Substitutions in a nanobody directed at TonB

The surface this nanobody covers on the energy transducer TonB, from Erythrobacteraceae, is made of a helix near the start of the chain, an exposed strand near its end, and the largely hydrophobic groove between them.

The target sequence, which may be one domain of the protein: MPLEQAQWARRIIENYPSRALRQEQEGRVQFTVTVGTNGRVNACRITKSSGFPILDDAACRGMERYARFEPALDRSGNPVEGSWSTAVVYAIN

The starting nanobody: QVQLVEYGGGSVQAGGYLRLSCVASGSIFSIVAMGWYRQAPGKERELVASIVFGQFEFYADSVKGRFTISRDNAKNTVYLQMNSLKPEDTAVYYCAAEEDGAVGKTYWGQGTQVTVSS

Predicted structure:
């Protein structure tokens, strides 16, 4: 499960790509992440595009760079890969 | 000093839907994340969905595509729309809120029972 969500989520939201911001691109990115045994994202797949590749890419790169999770555990308590479904809204105010 | 109150639990048949709400009150200015956890009998409490800054959403794999979290900042209320309910969704659902900070405080509601019969 996610660890300290607010801290790293803020970094992803604040890292609005400058070209997308200048062109007033907004949208909701839906994606799935695979969380490795070290609690880091090791794969990210867009499941529903925002309509803007720049925003889709920013969401996935942000998760790979900043997100931290408690790894999933098997029945014996050993870390295993897990997955999370995620969405990010990029909005201009 | 944050209080969370859940509403909307109940019993439904499989394939049905429910909408939970959680109203936050008190010293809420430092609250940056809200979410729903659930605990079935004999199981550990698990995160179902969370929303951070009203913009970043997380869903457990077991509920993806069926549940949607949303927040109304004006009402300090978070919602969980639960569609296509399954018997395995039966649990006590708890609202939780997190303060901004390093390892911040988590506040919990009293819980609301959701029962899904086949």
């Amino acid at each position: 499960m996610p660890l300290e969500q607010a801290q790293w989520a803020r970094r992803i939201i604040e890292n609005y790509p400058s070209r997308a911001l200048r062109q007033e691109q907004e949208g909701r990115v839906q994606f799935t992440v695979t969380v490795g045994t070290n609690g880091r994202v090791n794969a990210c797949r867009i499941t529903k595009s925002s309509g803007f590749p720049i925003l889709d890419d920013a969401a996935c790169r942000g998760m790979e760079r900043y997100a931290r999770f408690e790894p999933a555990l098997d029945r014996s308590g050993n870390p295993v890969e897990g997955s999370w479904s995620t969405a990010v809204v990029y909005a201009i105010n | 000093q944050v209080q969370l109150v859940e509403y909307g639990g109940g019993s439904v048949q499989a394939g049905g839907y429910l909408r939970l709400s959680c109203v936050a009150s008190g010293s809420i200015f430092s609250i940056v994340a809200m979410g729903w956890y659930r605990q079935a009998p004999g199981k550990e409490r698990e995160l179902v969905a969370s929303i951070v800054f009203g913009q970043f959403e997380f869903y457990a794999d077991s509920v993806k595509g069926r549940f949607t979290i949303s927040r109304d900042n004006a009402k300090n209320t978070v919602y969980l729309q639960m569609n296509s309910l399954k018997p395995e969704d039966t649990a006590v659902y708890y609202c939780a809120a997190e303060e901004d900070g390093a390892v911040g405080k988590t506040y919990w509601g009293q819980g609301t029972q959701v029962t899904v019969s086949s």

Numbering runs sequentially along each chain and follows no antibody scheme. All structures and binding changes here are computational predictions, not observations.

At the start, the binder's CDR2 pairs with the TonB strand through backbone hydrogen bonds to Ser85, Ala87 and Val89, and points its own Phe56 and Phe58 toward the helix. CDR3 makes polar contacts with that helix, including a salt bridge from binder Asp100 to TonB Arg10. Each trial is made from, and compared with, the best design so far, called the parent.

1. Y59W with A102S leaves predicted binding about the same. In CDR2, Trp59 keeps the tyrosine's backbone hydrogen bond and packing with TonB Ser85, and its larger ring also reaches Gln30, Thr86 and Ala87. In CDR3, Ser102 only grazes TonB Gln7, to which Ala102 made a backbone hydrogen bond. The broader contact brings no net benefit in this pair, and the parent stays.

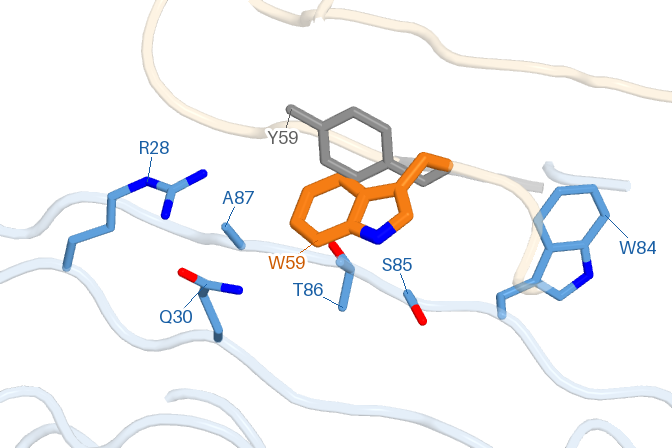
Y59W beside TonB Gln30, Ser85, Thr86 and Ala87, with the old side chain gray, the new one orange and target residues blue. Here and below, any dashes link polar atoms that lie close in one sampled model; the text follows the consensus of the predictions, so the two can differ.

2. F53I with Y59I gives a predicted loss. The binder's Phe53 lies across TonB Ala6, Arg10 and Ile13 on the helix, whereas Ile53 just brushes the first two. Ile59 preserves the contacts with TonB Ser85. Poorer coverage of the helix is the likelier cause, though the substitutions are not separated. Neither is kept.

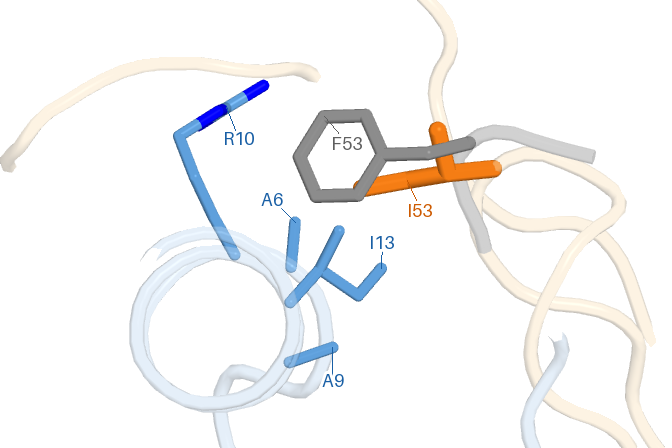
F53I with TonB Ala6, Ala9, Arg10 and Ile13.

3. V52I with V103M makes no appreciable difference to predicted binding. Ile52 in CDR2 packs on TonB Gln5, Ala6 and Ala9 just as valine does, so this patch of helix seems to accommodate an extra carbon without rewarding it. CDR3 position 103 has no steady contact as either residue. The parent is unchanged.

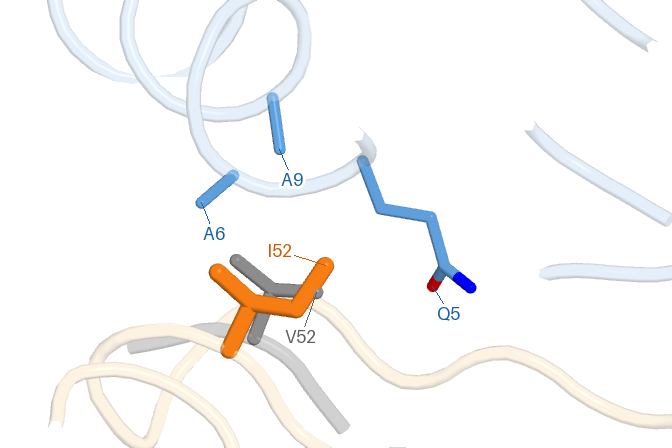
V52I facing TonB Gln5, Ala6 and Ala9.

4. F58L produces a large predicted gain. The binder's Phe58 packs on TonB Pro2, Gln5, Trp8 and Thr86; leucine keeps Pro2 and settles against Phe69 and Trp84. Nearby, binder Phe56 gives up its contacts with TonB Ile12 and Ile13. The improvement therefore looks like a matter of fit, with a compact, branched side chain suiting this aromatic-lined pocket better than a rigid ring. This design becomes the parent.

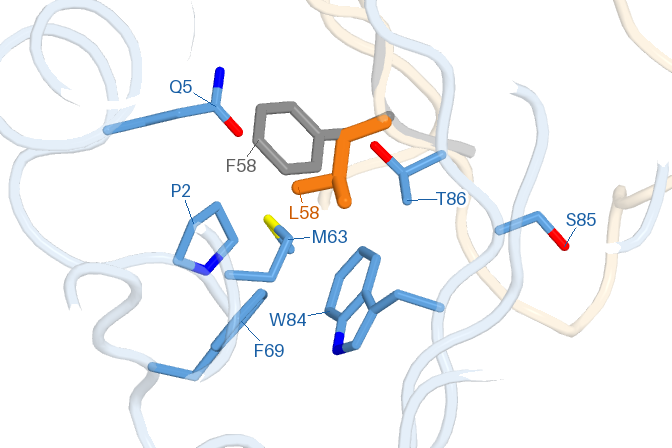
F58L among TonB Pro2, Gln5, Phe69, Trp84 and Thr86.

5. F56L is roughly neutral for predicted binding. The binder's Phe56 sits in the groove against TonB Trp8, Ala9, Met63, Thr86 and Val88. Leucine retains Trp8, Ala9 and Val88 and trades the others for Ile12. The site apparently accepts a sizeable nonpolar group without requiring an aromatic one. The parent keeps Phe56.

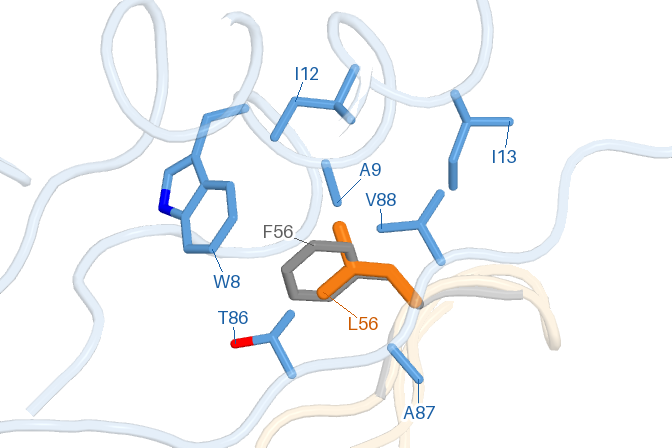
F56L near TonB Trp8, Ala9, Ile12 and Val88.

6. E57Q with L58N brings a large predicted loss. Binder Gln57 still pairs with the backbone of TonB Ala87, but the glutamate's salt bridge to Arg28 becomes a neutral hydrogen bond. Asn58 hydrogen-bonds to TonB Thr86 and gives up the leucine's packing on Pro2, Phe69 and Trp84. Either the missing charge or the missing hydrophobic contact could be responsible, and both substitutions are dropped.

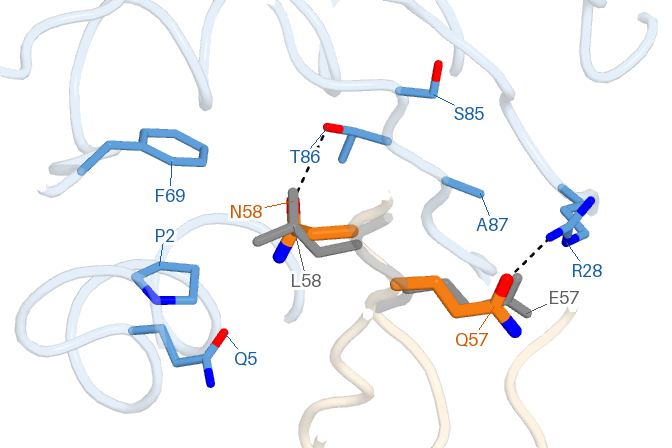
L58N and E57Q with TonB Pro2, Arg28, Phe69, Thr86 and Ala87.

7. V52N with F56G causes a steep predicted loss. The variant cannot be placed on TonB with confidence, so there are no new contacts to read. Judging from the parent, asparagine puts a polar amide where binder Val52 meets TonB Ala6 and Ala9, while glycine leaves the groove by Trp8 and Val88 unfilled. The parent stands.

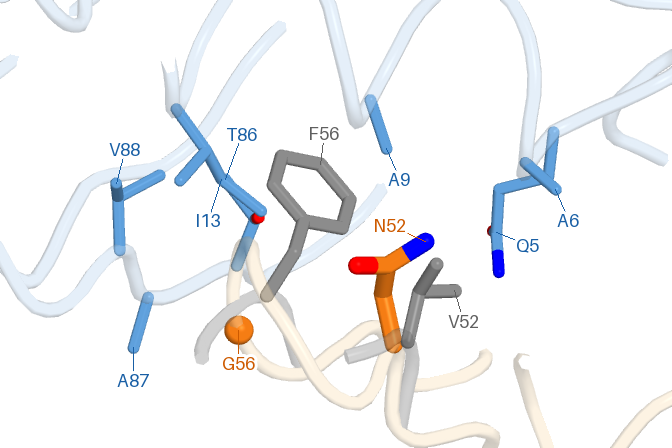
F56G and V52N laid onto the parent's pose, near TonB Gln5, Ala6, Ala9 and Val88.

8. For F56R with L58G, the predicted loss is large, and no reliable binding mode emerges. Both of the binder's groove-filling residues change at once. Arginine would bring a charge among TonB Trp8, Met63 and Val88, and glycine offers no side chain to Phe69 and Trp84. Either could plausibly unseat CDR2, and neither is carried forward.

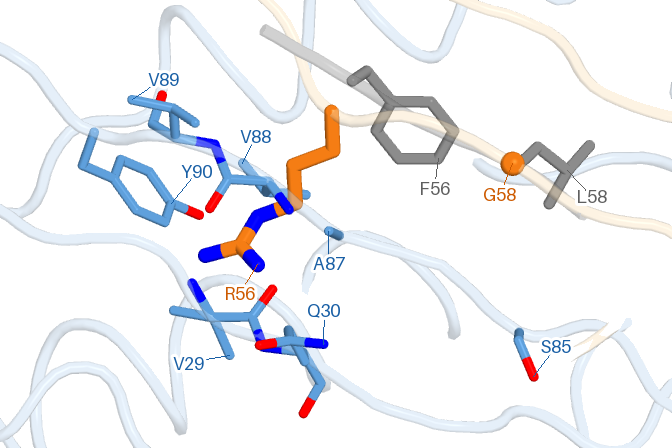
F56R and L58G laid onto the parent's pose, with TonB Ser85, Ala87, Val88 and Tyr90.

9. V52Q with L58E results in a severe predicted loss and leaves the position of the nanobody uncertain. In the parent, binder Val52 covers the helix at TonB Ala6 and Ala9, and Leu58 rests on Pro2, Phe69 and Trp84. An amide and a carboxylate would probably have to shed water at these sites with little in return. The pair is discarded.

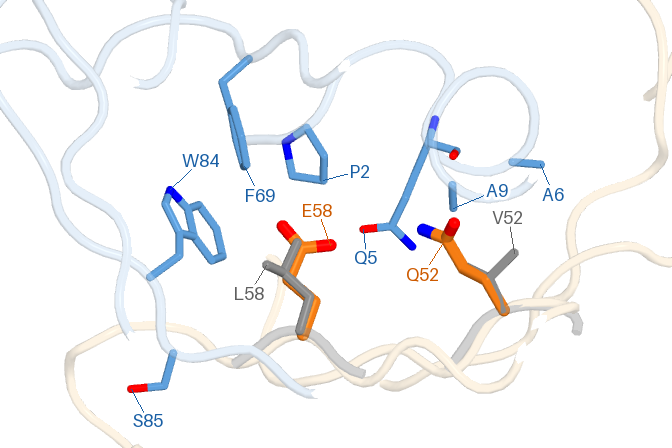
L58E and V52Q laid onto the parent's pose, beside TonB Pro2, Ala6, Ala9, Phe69 and Trp84.

10. L58K with V103T leads to a predicted loss. Binder Lys58 packs on TonB Phe69, Trp84 and Thr86 and forms a salt bridge with Glu4, but no longer touches Pro2. Position 103 remains without a steady contact, which points to the lysine. Its long aliphatic stem may partly imitate leucine, yet even with a charged partner it seems a poorer fit. The parent keeps both residues.

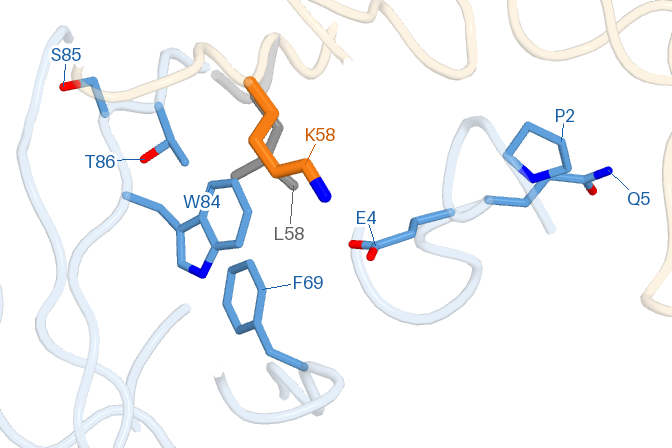
L58K with TonB Pro2, Glu4, Phe69, Trp84 and Thr86.

11. L58S on its own gives a large predicted loss. The binder's serine makes only glancing contact with TonB Gln5, Ser85 and Thr86, and the packing on Pro2, Phe69 and Trp84 disappears. Because nothing else is substituted, this ties the loss to position 58, where a small polar residue presumably leaves the pocket underfilled. Leu58 stays.

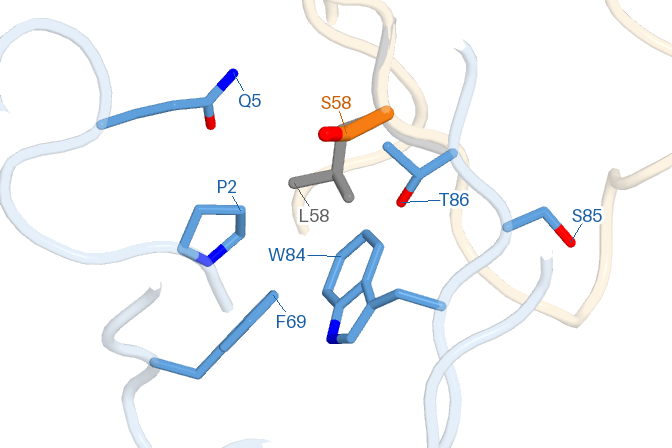
L58S near TonB Gln5, Phe69, Trp84, Ser85 and Thr86.

12. F56Y with G101D yields a large predicted loss, with no trustworthy model of the complex. Tyrosine adds a hydroxyl to the binder ring that sits by TonB Trp8, Met63 and Val88. Aspartate replaces a flexible CDR3 glycine whose backbone hydrogen-bonds to TonB Gln7. A buried hydroxyl or a disturbed loop could each explain the result, and this trial cannot distinguish them. Neither is retained.

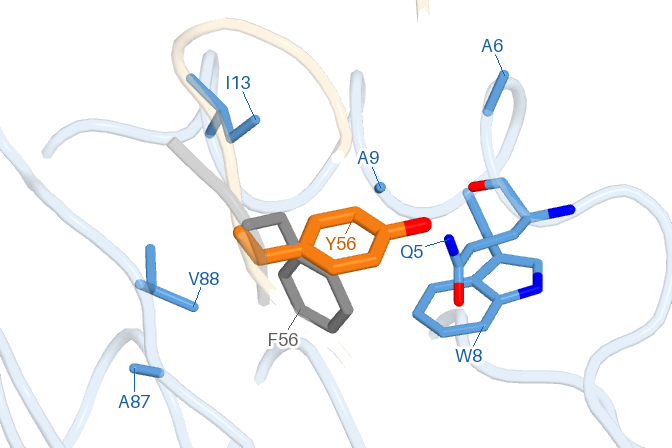
F56Y laid onto the parent's pose, with TonB Trp8, Ala9, Ile13 and Val88.

13. F56M leaves the prediction essentially level. Binder Met56 packs on TonB Trp8, Ala9, Met63 and Val88, missing only Thr86 from the phenylalanine's partners. Together with the leucine variant, this suggests that hydrophobic bulk matters more here than exact shape. The parent remains as it is.

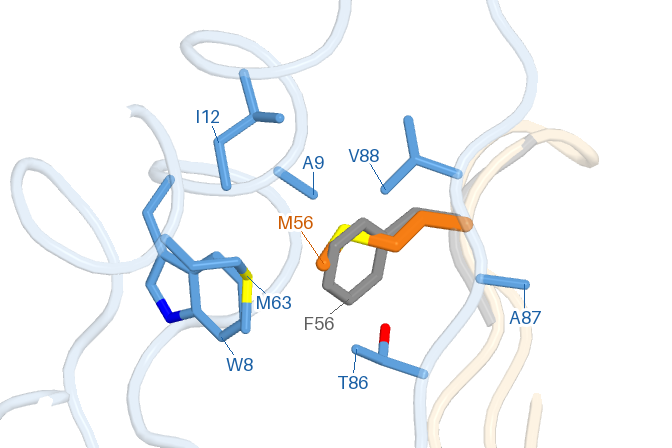
F56M among TonB Trp8, Ala9, Met63 and Val88.

14. S50A incurs a large predicted loss, and the nanobody no longer has a well-defined placement. In the parent, Ser50 at the start of CDR2 hydrogen-bonds to TonB Gln5. Alanine removes only the hydroxyl, so that bond is probably important, perhaps because it satisfies a glutamine enclosed by the interface. A role in shaping CDR2 is also possible. Ser50 is kept.

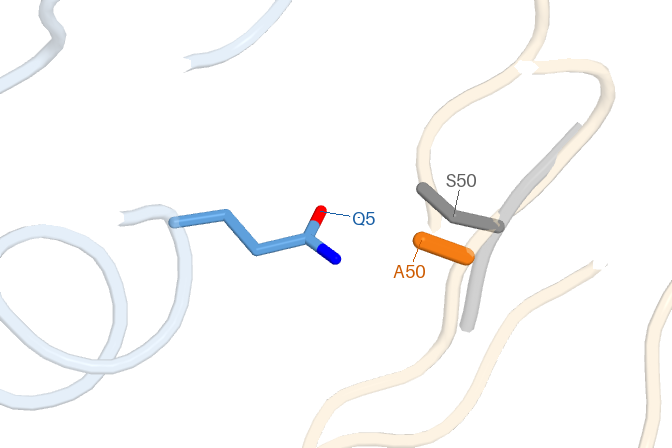
S50A laid onto the parent's pose, next to TonB Gln5.

15. F53L with Q55R delivers a predicted gain. Binder Leu53 packs on TonB Arg10 and Ile13 as the parent's phenylalanine does. Arg55 keeps the glutamine's packing on Ile13 and Val89 and the backbone pairing with Val89, while its longer side chain shifts from hydrogen-bonding the backbone of Val89 to that of Ala91 and Asn93. Binder Phe56 also regains TonB Ile13. Arginine is well suited to reaching exposed carbonyls, but neither substitution is tested alone, so the credit belongs to the pair. Both enter the new parent.

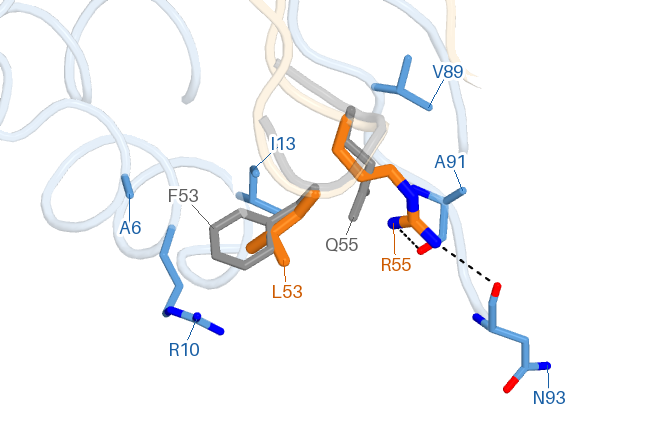
Q55R and F53L with TonB Arg10, Ile13, Val89, Ala91 and Asn93.

16. G104S has little effect on predicted binding. Neither glycine nor serine at this CDR3 position makes a steady contact with TonB, which is consistent with the added hydroxyl making no difference. The parent is retained.

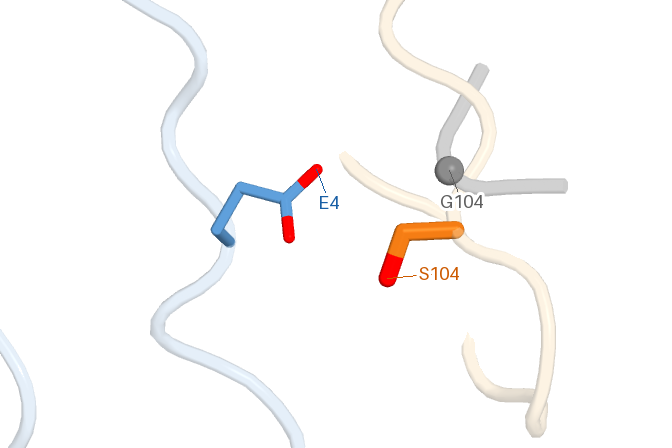
G104S with TonB Glu4.

17. V52A with E57D comes out as a predicted loss. Binder Ala52 touches TonB Gln5 but loses the valine's contacts with Ala6 and Ala9. Asp57, though shorter than glutamate, preserves the salt bridge to TonB Arg28 and the backbone bonds to Thr86 and Ala87. Thinner packing on the helix is the more obvious explanation, although small shifts elsewhere in CDR2 may contribute. Neither substitution is adopted.

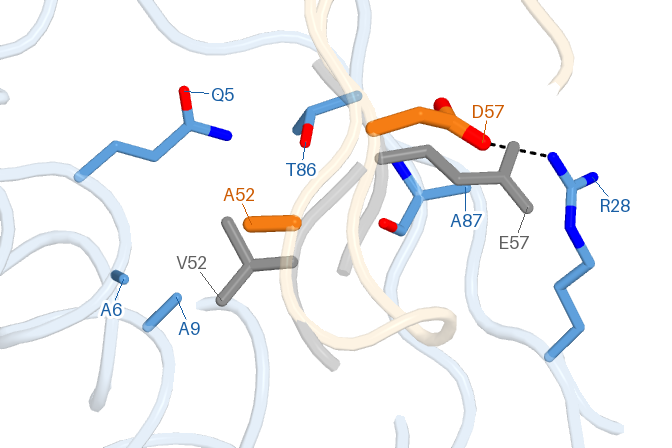
E57D and V52A with TonB Gln5, Ala6, Ala9, Arg28 and Ala87.

18. E98V with A102D gives a predicted gain. In this parent, Glu98 of CDR3 only skims TonB Ala6; valine instead packs on Leu3. The binder's framework Tyr37 moves from TonB Met1 to Pro2 and Leu3, and hydrogen-bonds to the Leu3 backbone. Position 102 has no steady contact before or after. Replacing a poorly engaged charge with a nonpolar group may help seat TonB's N-terminal segment, though an indirect effect of Asp102 cannot be excluded. Both are carried forward.

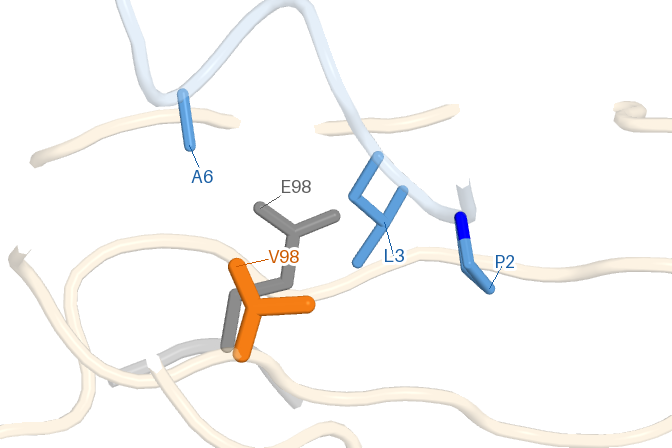
E98V near TonB Pro2, Leu3 and Ala6.

The best design overall is that of trial 18, carrying F53L, Q55R, F58L, E98V and A102D. It shows a large predicted gain over the start, and its interface is modelled with confidence.

Its sequence is: QVQLVEYGGGSVQAGGYLRLSCVASGSIFSIVAMGWYRQAPGKERELVASIVLGRFELYADSVKGRFTISRDNAKNTVYLQMNSLKPEDTAVYYCAAVEDGDVGKTYWGQGTQVTVSS

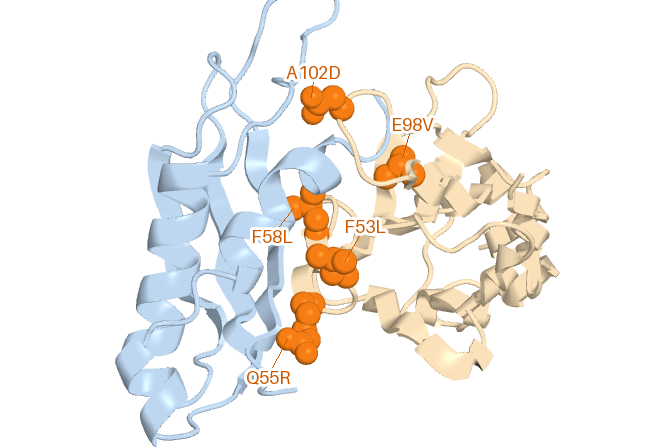
The whole final complex, with TonB pale blue, the nanobody pale orange and the side chains that differ from the start as orange spheres.

Against this surface, the predictions favor a CDR2 that pairs with the TonB strand at Ser85, Ala87 and Val89 while filling the adjacent groove. The clearest preferences are leucine at binder position 58, against TonB Phe69 and Trp84, and serine at 50, bonded to TonB Gln5. Binder position 56 takes phenylalanine, leucine or methionine about equally, and 52 takes valine or isoleucine.

Around that core, the favored design has leucine at 53 on the helix, arginine at 55 reaching the backbone near TonB Ala91, and valine at 98 on TonB Leu3, each introduced as part of a pair. It retains acidic residues at binder positions 57 and 100, facing TonB Arg28 and Arg10, though neither salt bridge is tested in isolation.

The predictions argue against removing the binder's Ser50 hydroxyl and against small, polar or charged residues at 58. The same caution applies at 52 and 56, where the evidence comes from paired substitutions. The changes tried at binder positions 103 and 104, which make no steady contact with TonB, offer no predicted benefit.